# Mutations in a minibinder against a Secundilactobacillus flavodoxin-like domain-containing protein

Target, a flavodoxin-like domain-containing protein from Secundilactobacillus: MTTARVIFASLTGNNEEIAEFITSELVARGFDALQVEMSQFNEQDLLQCDLAVIVPYTYGEGDLPEEGLDLYDALSELNLTHLTYAVAGSGDIAYGDDFGLAVTKFDARLQSTGATRAVAPLLIDLRMDKTDQQRLRQFVAQIQSILERR

Starting binder: SPRAREKRATYKKALRSISIAASDLVKGGLVDDEERLIFMGMVDILQKATLGDVSPETVEAFNAVRPKLVAILRRHGDEERIRLLDEVARALG

Predicted complex (target, then binder):
């Protein structure tokens, strides 16, 4: 059974809803999936799971969540060639170039670890709606497809 | 402290509630671009307060945005969220 961790940070509740949706979709597809808050996530668990999905909020003018800084820094030193990853998150498109930069930063950092990207990062404007849920189903379907080929 | 923790809970409750209203009204096409910015301005202020930034600047911004947001909420009949903003105002002092 493929083990998955959905690691999120949320202030508004929007990312918590995204993480819950992704976790539920993974469980429905037979993954051993658990969601966990970034503030409580042990970075060493990345060495032992098959899939990590990161769901960060973006703060201020493109800043990472404070509770995600330890994870982000640890990724600069980890070799995760066994890991498949994906990144998604909510932001506010009115921020223009700063929209969802935490998602972009985590995606780039995970790529530098040698981990395999399952799917392009997914940015959601505000609270997810039914259209976003369809996008998330496709996102999870692509994750499943990649992991089945490994 | 218990009092500080209670205030942070008030800010967080308001943040989550206002964020839902902002998303629903924006994605429902029920507010214009100017009104969206008023909602997002309040969301930003409540994020700062939830994370512990209750500086005079944050309080001034809250007081400046609040009447504009209340006007929008009242137009949509949302007295419950207006009362929630009153709770935030009392917590900020």
């Amino acid at each position: 059974m493929t083990t998955a961790r959905v690691i999120f940070a949320s202030l508004t509740g929007n990312n918590e809803e995204i993480a819950e949706f992704i976790t539920s979709e993974l469980v429905a597809r037979g993954f051993d999936a658990l969601q966990v808050e970034m503030s409580q996530f042990n970075e060493q668990d990345l060495l032992q799971c098959d899939l990590a999905v990161i769901v960060p909020y973006t703060y201020g003018e493109g800043d990472l969540p404070e509770e995600g800084l330890d994870l982000y820094d640890a990724l600069s030193e980890l070799n995760l060639t066994h890991l498949t990853y994906a990144v998604a998150g909510s932001g506010d498109i009115a921020y223009g170039d700063d929209f969802g930069l935490a998602v972009t930063k985590f995606d780039a950092r995970l790529q530098s670890t040698g981990a395999t990207r399952a799917v392009a990062p997914l940015l959601i404007d505000l609270r997810m709606d039914k259209t976003d849920q369809q996008r998330l189903r496709q996102f999870v379907a692509q994750i499943q497809s990649i992991l089945e080929r490994r | 402290s218990p009092r500080a923790r209670e205030k942070r809970a008030t800010y967080k409750k308001a943040l989550r509630s206002i964020s839902i209203a902002a998303s629903d009204l924006v994605k429902g096409g029920l507010v214009d671009d100017e009104e969206r910015l008023i909602f997002m301005g309040m969301v930003d202020i409540l994020q700062k307060a939830t994370l512990g930034d209750v500086s005079p600047e944050t309080v001034e911004a809250f007081n400046a945005v609040r009447p504009k947001l209340v006007a929008i909420l009242r137009r949509h009949g949302d007295e419950e969220r207006i009362r929630l903003l009153d709770e935030v105002a009392r917590a900020l002092g």

All structures and binding changes described here were computed, not measured.

1. The first design put glutamine in place of Ala22 and lysine in place of Leu37, two binder residues without lasting target contact. It scored far above the starting binder and became the baseline. Gln22 hydrogen-bonded to target Asp92 and lay against Leu126, while binder Met40 traded target Leu126 for Ala94 and Tyr95. Lys37 found no partner, so glutamine's longer, polar reach was the likelier explanation, although neither mutation was tested alone.

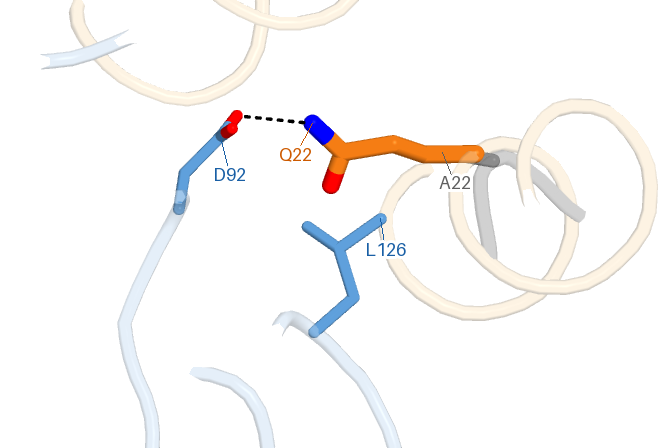
Glutamine (orange) in place of Ala22 (gray), with target Asp92 and Leu126 (blue). Here and below, any dashes link polar atoms that lie close in one sampled model; the text follows the consensus of the predictions, so the two can differ.

2. Valine went in place of Leu15, Asp44 and Thr50, and glutamine in place of Ser23. Leu15 had rested on target Leu11 and Thr12, and Ser23 had hydrogen-bonded to the backbone of target Arg127. Asp44 and Thr50 had only grazed target Tyr95 and Leu11, respectively. The predicted effect was strongly negative, and the baseline stood. No reliable bound arrangement emerged, so contacts could not explain the loss.

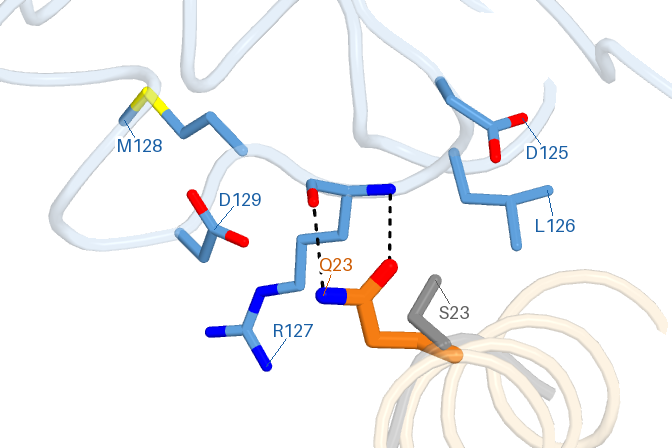
Glutamine in place of Ser23, with target Asp125 through Asp129.

3. Glutamine in place of Ser23, the partner of target Arg127, was paired with lysine in place of Met40, which had covered target Asp92, Ala94 and Tyr95. This was a much poorer predicted binder than the baseline. Gln23 kept the backbone hydrogen bond, but Lys40 lost target Asp92, and binder Lys27 no longer nestled against target Asp129. Extra bulk at 23, a charge at 40, or both may have disturbed the fit.

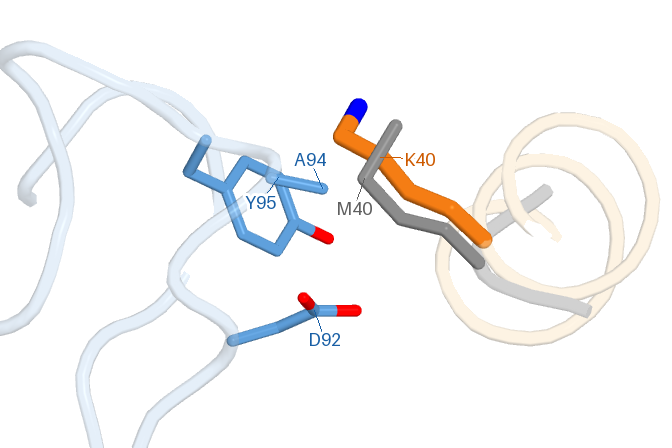
Lysine in place of Met40, with target Asp92, Ala94 and Tyr95.

4. Lysine in place of Met40 returned, with glutamate in place of Arg3 and Ala4 and methionine in place of Gln47. Of those three added sites, only Gln47 had touched the target, at Leu11. The set was predicted to be harmless but offered no gain and was not kept. Lys40 again lost target Asp92, while Met47 reached target Tyr59 as well as Leu11. Either lysine cost little here, or another change, perhaps the added nonpolar contact, offset it.

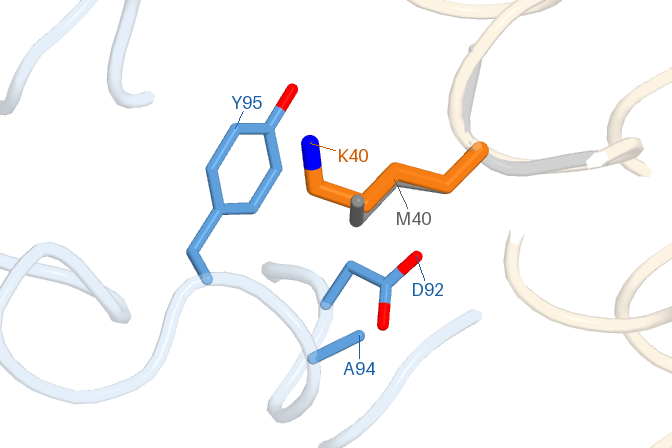
Lysine in place of Met40, beside target Asp92, Ala94 and Tyr95.

5. This design had arginine in place of Ala4 and Leu51, glutamine in place of Met40 and leucine in place of Val54. Leu51 had lain against target Leu11 and Tyr59, and Met40 against Asp92, Ala94 and Tyr95; the others had no regular partners. It scored far below the baseline. Arg51 formed a salt bridge with target Glu66 but left Leu11, and Gln40 retained only target Tyr95. The new charge pair probably could not repay the lost nonpolar packing.

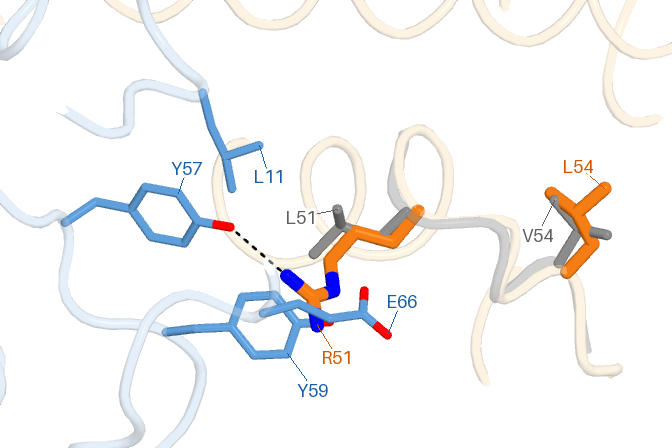
Arginine in place of Leu51 and leucine in place of Val54, with target Leu11, Tyr57, Tyr59 and Glu66.

6. The mutations were asparagine in place of Leu15, glycine in place of Gln22, alanine in place of Asp44 and glutamate in place of Gln47. On the target, Leu15 had touched Leu11 and Thr12, Gln22 had held Asp92 and Leu126, Asp44 had brushed Tyr95, and Gln47 had met Leu11. The result was expected to be a much weaker binder than the baseline. Asn15 made only faint contact, Gly22 lost both partners, and Met40 slipped off target Ala94 and Tyr95. These losses, and glycine's tendency to loosen helices, were plausible causes.

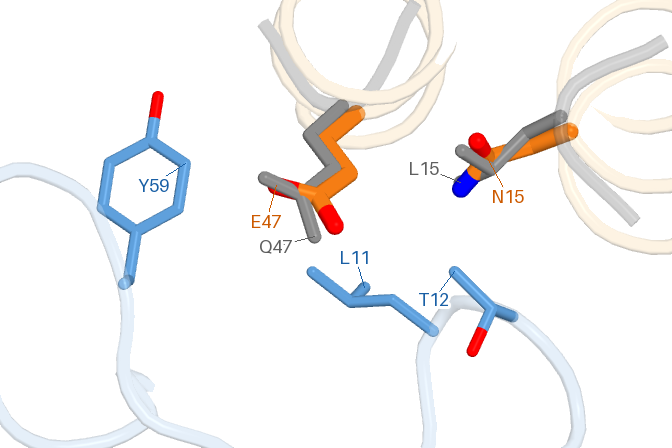
Glutamate in place of Gln47 and asparagine in place of Leu15, with target Leu11, Thr12 and Tyr59.

7. Glutamine went in place of Lys12 and Arg36, methionine in place of Leu15 and glutamate in place of Asp44. Arg36 had formed salt bridges with target Asp92 and Asp125, and Leu15 had covered target Leu11 and Thr12; the other two had only skimmed the surface. The combination was predicted to be very harmful and was dropped. Met15 preserved leucine's contacts and Glu44 hydrogen-bonded to target Tyr95, but Gln36 lost both bridges, and binder Arg16 lost its bridge to target Glu16. Removing a positive charge beside two aspartates was the likeliest cost.

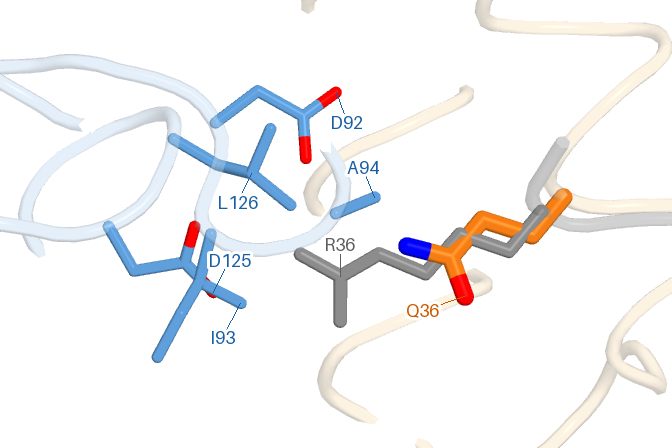
Glutamine in place of Arg36, with target Asp92, Ile93, Ala94, Asp125 and Leu126.

8. Next came isoleucine in place of Thr10, alanine in place of Asp44, glutamate in place of Gln47 and arginine in place of Lys48. Gln47 had rested on target Leu11, Asp44 and Lys48 had grazed target Tyr95 and Tyr59, respectively, and Thr10 had no consistent contact. The predicted effect was positive, and this design became the baseline. Contacts at the mutated sites were unchanged. Binder Arg16, however, gave up target Glu16, settled against Gly13 and hydrogen-bonded to Asn14 and the Thr12 backbone. The benefit may thus have been indirect, and no single mutation could be credited.

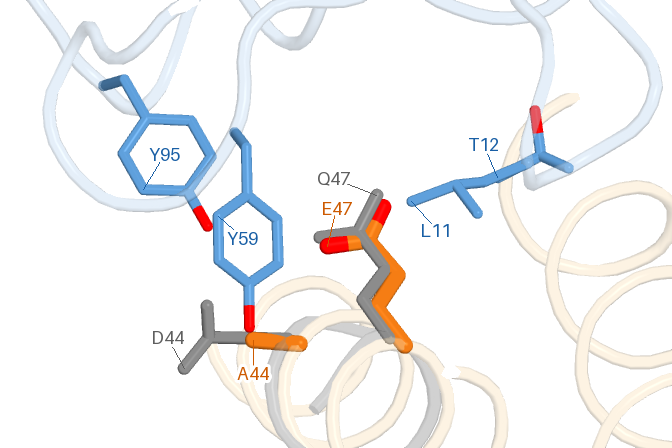
Glutamate in place of Gln47 and alanine in place of Asp44, with target Leu11, Thr12, Tyr59 and Tyr95.

9. Leucine was put in place of Arg16, which had engaged target Thr12 through Asn14 and formed a salt bridge with Glu17. Tyrosine went in place of Glu47, a neighbor of target Leu11. The design scored far below the new baseline. Leu16 touched only target Thr12. Tyr47 added target Tyr57 and Tyr59, but binder Leu15 lost target Leu11, and binder Leu51 lost both its partners. Leucine could not supply arginine's polar bonds, and the tyrosine ring may have displaced its neighbors.

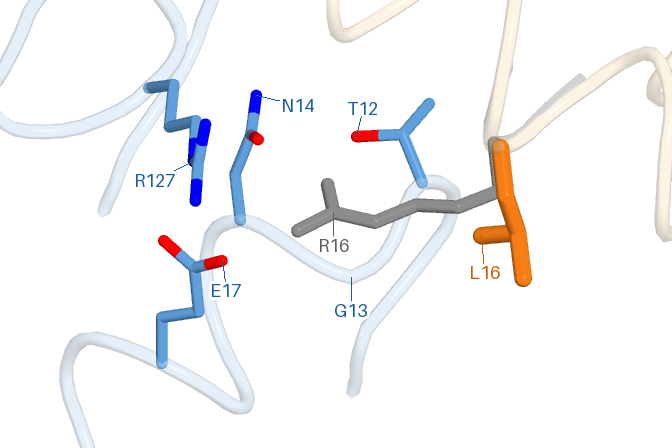
Leucine in place of Arg16, with target Thr12, Gly13, Asn14, Glu17 and Arg127.

10. This design carried valine in place of Leu15, proline in place of Lys27, glutamine in place of Glu47 and isoleucine in place of Leu51. Lys27 had hydrogen-bonded to the target backbone at Asp125 and Arg127 and paired with Asp129 and Asp132; the other three had all touched target Leu11. It was a far poorer predicted binder than the baseline and could not be placed on the target with confidence. Proline may have both removed the charged anchor and distorted the first helix.

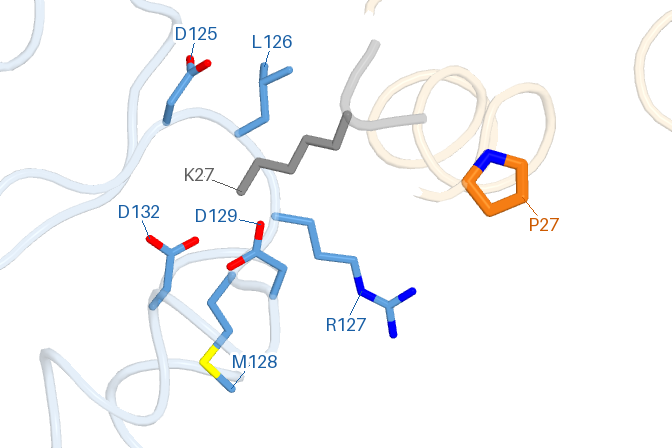
Proline in place of Lys27, overlaid on the baseline's pose, with target Asp125 through Asp129 and Asp132.

11. Tyrosine went in place of Lys27 and Glu47, asparagine in place of Met40 and methionine in place of Arg48. On the target, Lys27 had gripped the loop around Arg127, Glu47 had met Leu11, Met40 had covered the Ala94 patch, and Arg48 had brushed Tyr59. The predicted effect was strongly negative, leaving the baseline unchanged. The bound geometry was uncertain, so the loss of lysine's charge was only one possible cause.

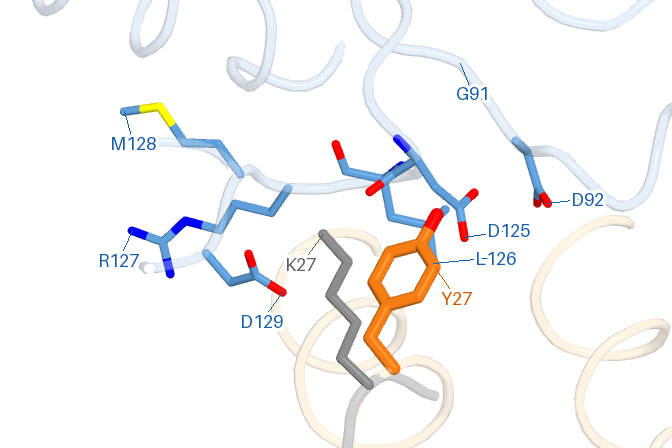
Tyrosine in place of Lys27, overlaid on the baseline's pose, with target Gly91, Asp92 and Asp125 through Asp129.

12. Threonine was tried in place of Ser23, which had bonded to target Arg127, and glutamine in place of Val43, which had lightly touched target Thr12. The design scored below the baseline. Thr23 kept the backbone hydrogen bond and added target Leu126, while Gln43 remained marginal. Binder Arg16 exchanged its hold on target Thr12 through Asn14 for a bond to the Leu11 backbone. A small shift in the binder's seating may have outweighed the added contact.

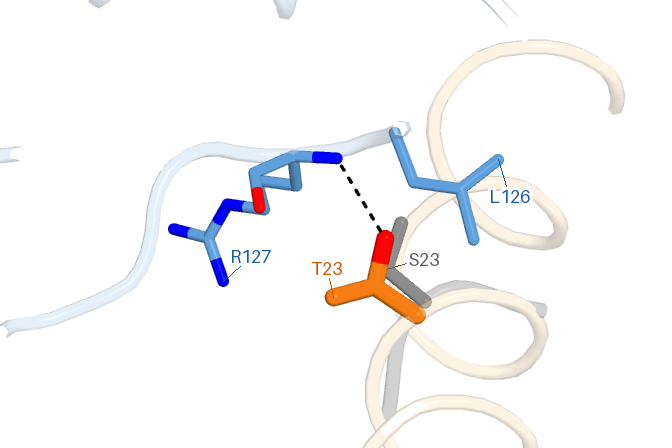
Threonine in place of Ser23, with target Leu126 and Arg127.

13. Histidine went in place of Leu15, which had sat on target Leu11 and Thr12, and arginine in place of Lys27, the partner of target Asp129, Asp132 and the nearby backbone. The pair was predicted to be very harmful and was not kept. No dependable complex was obtained. Arginine's broader tip may have fitted poorly despite keeping the charge, or histidine may have been too polar for target Leu11.

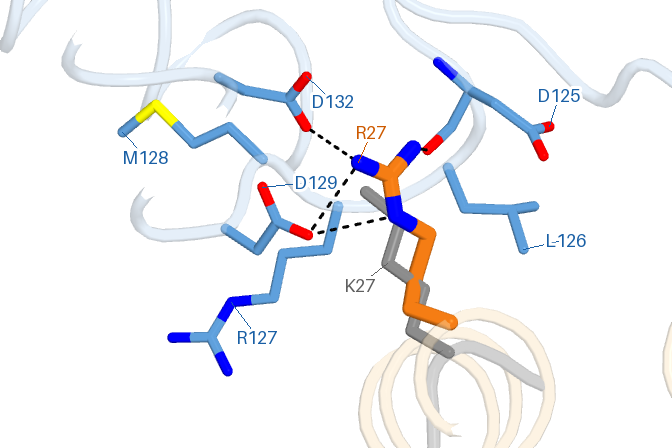
Arginine in place of Lys27, with target Asp125 through Asp129 and Asp132.

14. The mutations were tyrosine in place of Leu15 and Leu51, tryptophan in place of Gln22 and arginine in place of Ser23. Both leucines had touched target Leu11, while Gln22 and Ser23 had bonded to target Asp92 and Arg127, respectively. This design was expected to be a much weaker binder than the baseline. Its position on the target was unresolved, though enlarging four interface residues at once could have caused crowding.

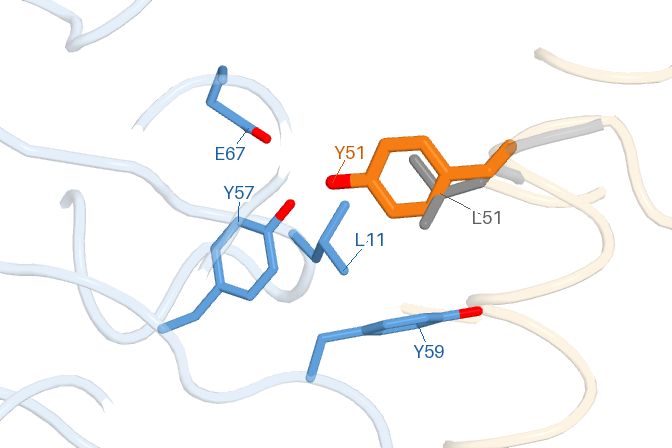
Tyrosine in place of Leu51, overlaid on the baseline's pose, with target Leu11, Tyr57, Tyr59 and Glu67.

15. Lysine in place of Met40 was combined with leucine in place of Val43. Met40 had spanned target Asp92, Ala94 and Tyr95, and Val43 had just reached target Thr12. The design scored far below the baseline. Lys40 retained only target Tyr95, and Leu43 had no lasting contact. Lost packing probably contributed, although design 4 suggested that lysine's cost depended on the accompanying mutations.

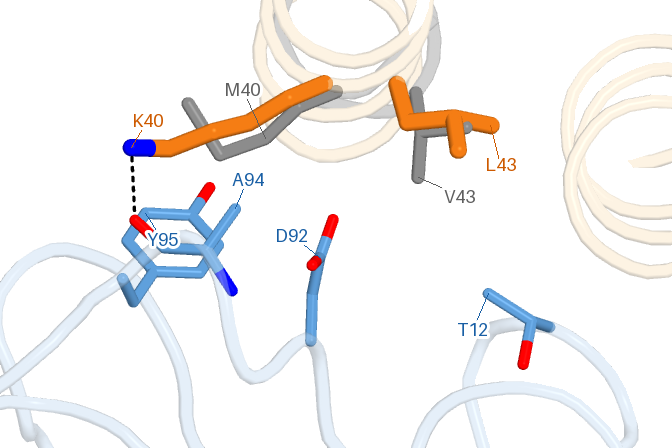
Lysine in place of Met40 and leucine in place of Val43, with target Thr12, Asp92, Ala94 and Tyr95.

Design 8 was the best overall and a far better predicted binder than the start. It carried Gln22 and Lys37 from design 1, plus Ile10, Ala44, Glu47 and Arg48.

Final binder: SPRAREKRAIYKKALRSISIAQSDLVKGGLVDDEERKIFMGMVAILERATLGDVSPETVEAFNAVRPKLVAILRRHGDEERIRLLDEVARALG

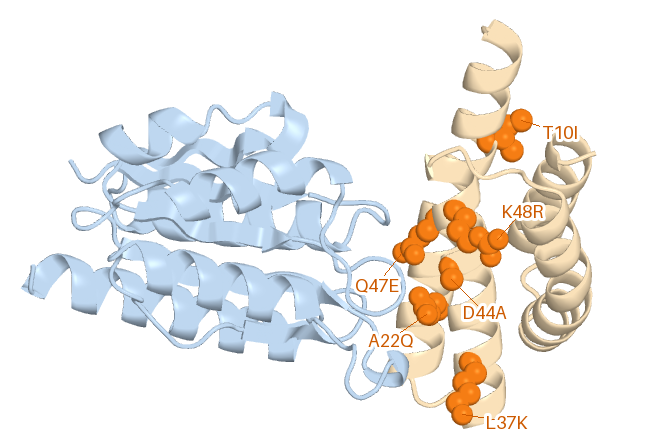
The final complex, with the target pale blue, the binder pale orange and side chains that differ from the start as orange spheres.

The predictions favored positive side chains facing the target's acidic groups: binder Lys27 at Asp129 and Asp132, Arg36 at Asp92 and Asp125, and Arg16 at Glu17 and the preceding loop. They also favored hydrogen bonds from a long Gln22 to target Asp92 and from a small Ser23 to the target Arg127 backbone. Nonpolar side chains supplied much of the packing, with binder Leu15 and Leu51 around target Leu11, Val26 on target Leu126, and Met40 over target Ala94 and Tyr95.

The predictions disfavored designs that replaced those positive residues, enlarged Ser23 or substituted either leucine, and usually those with a polar residue at 40. Extra contacts did not rescue designs that lost established ones. Because every design combined mutations, these preferences for individual positions remained inferences.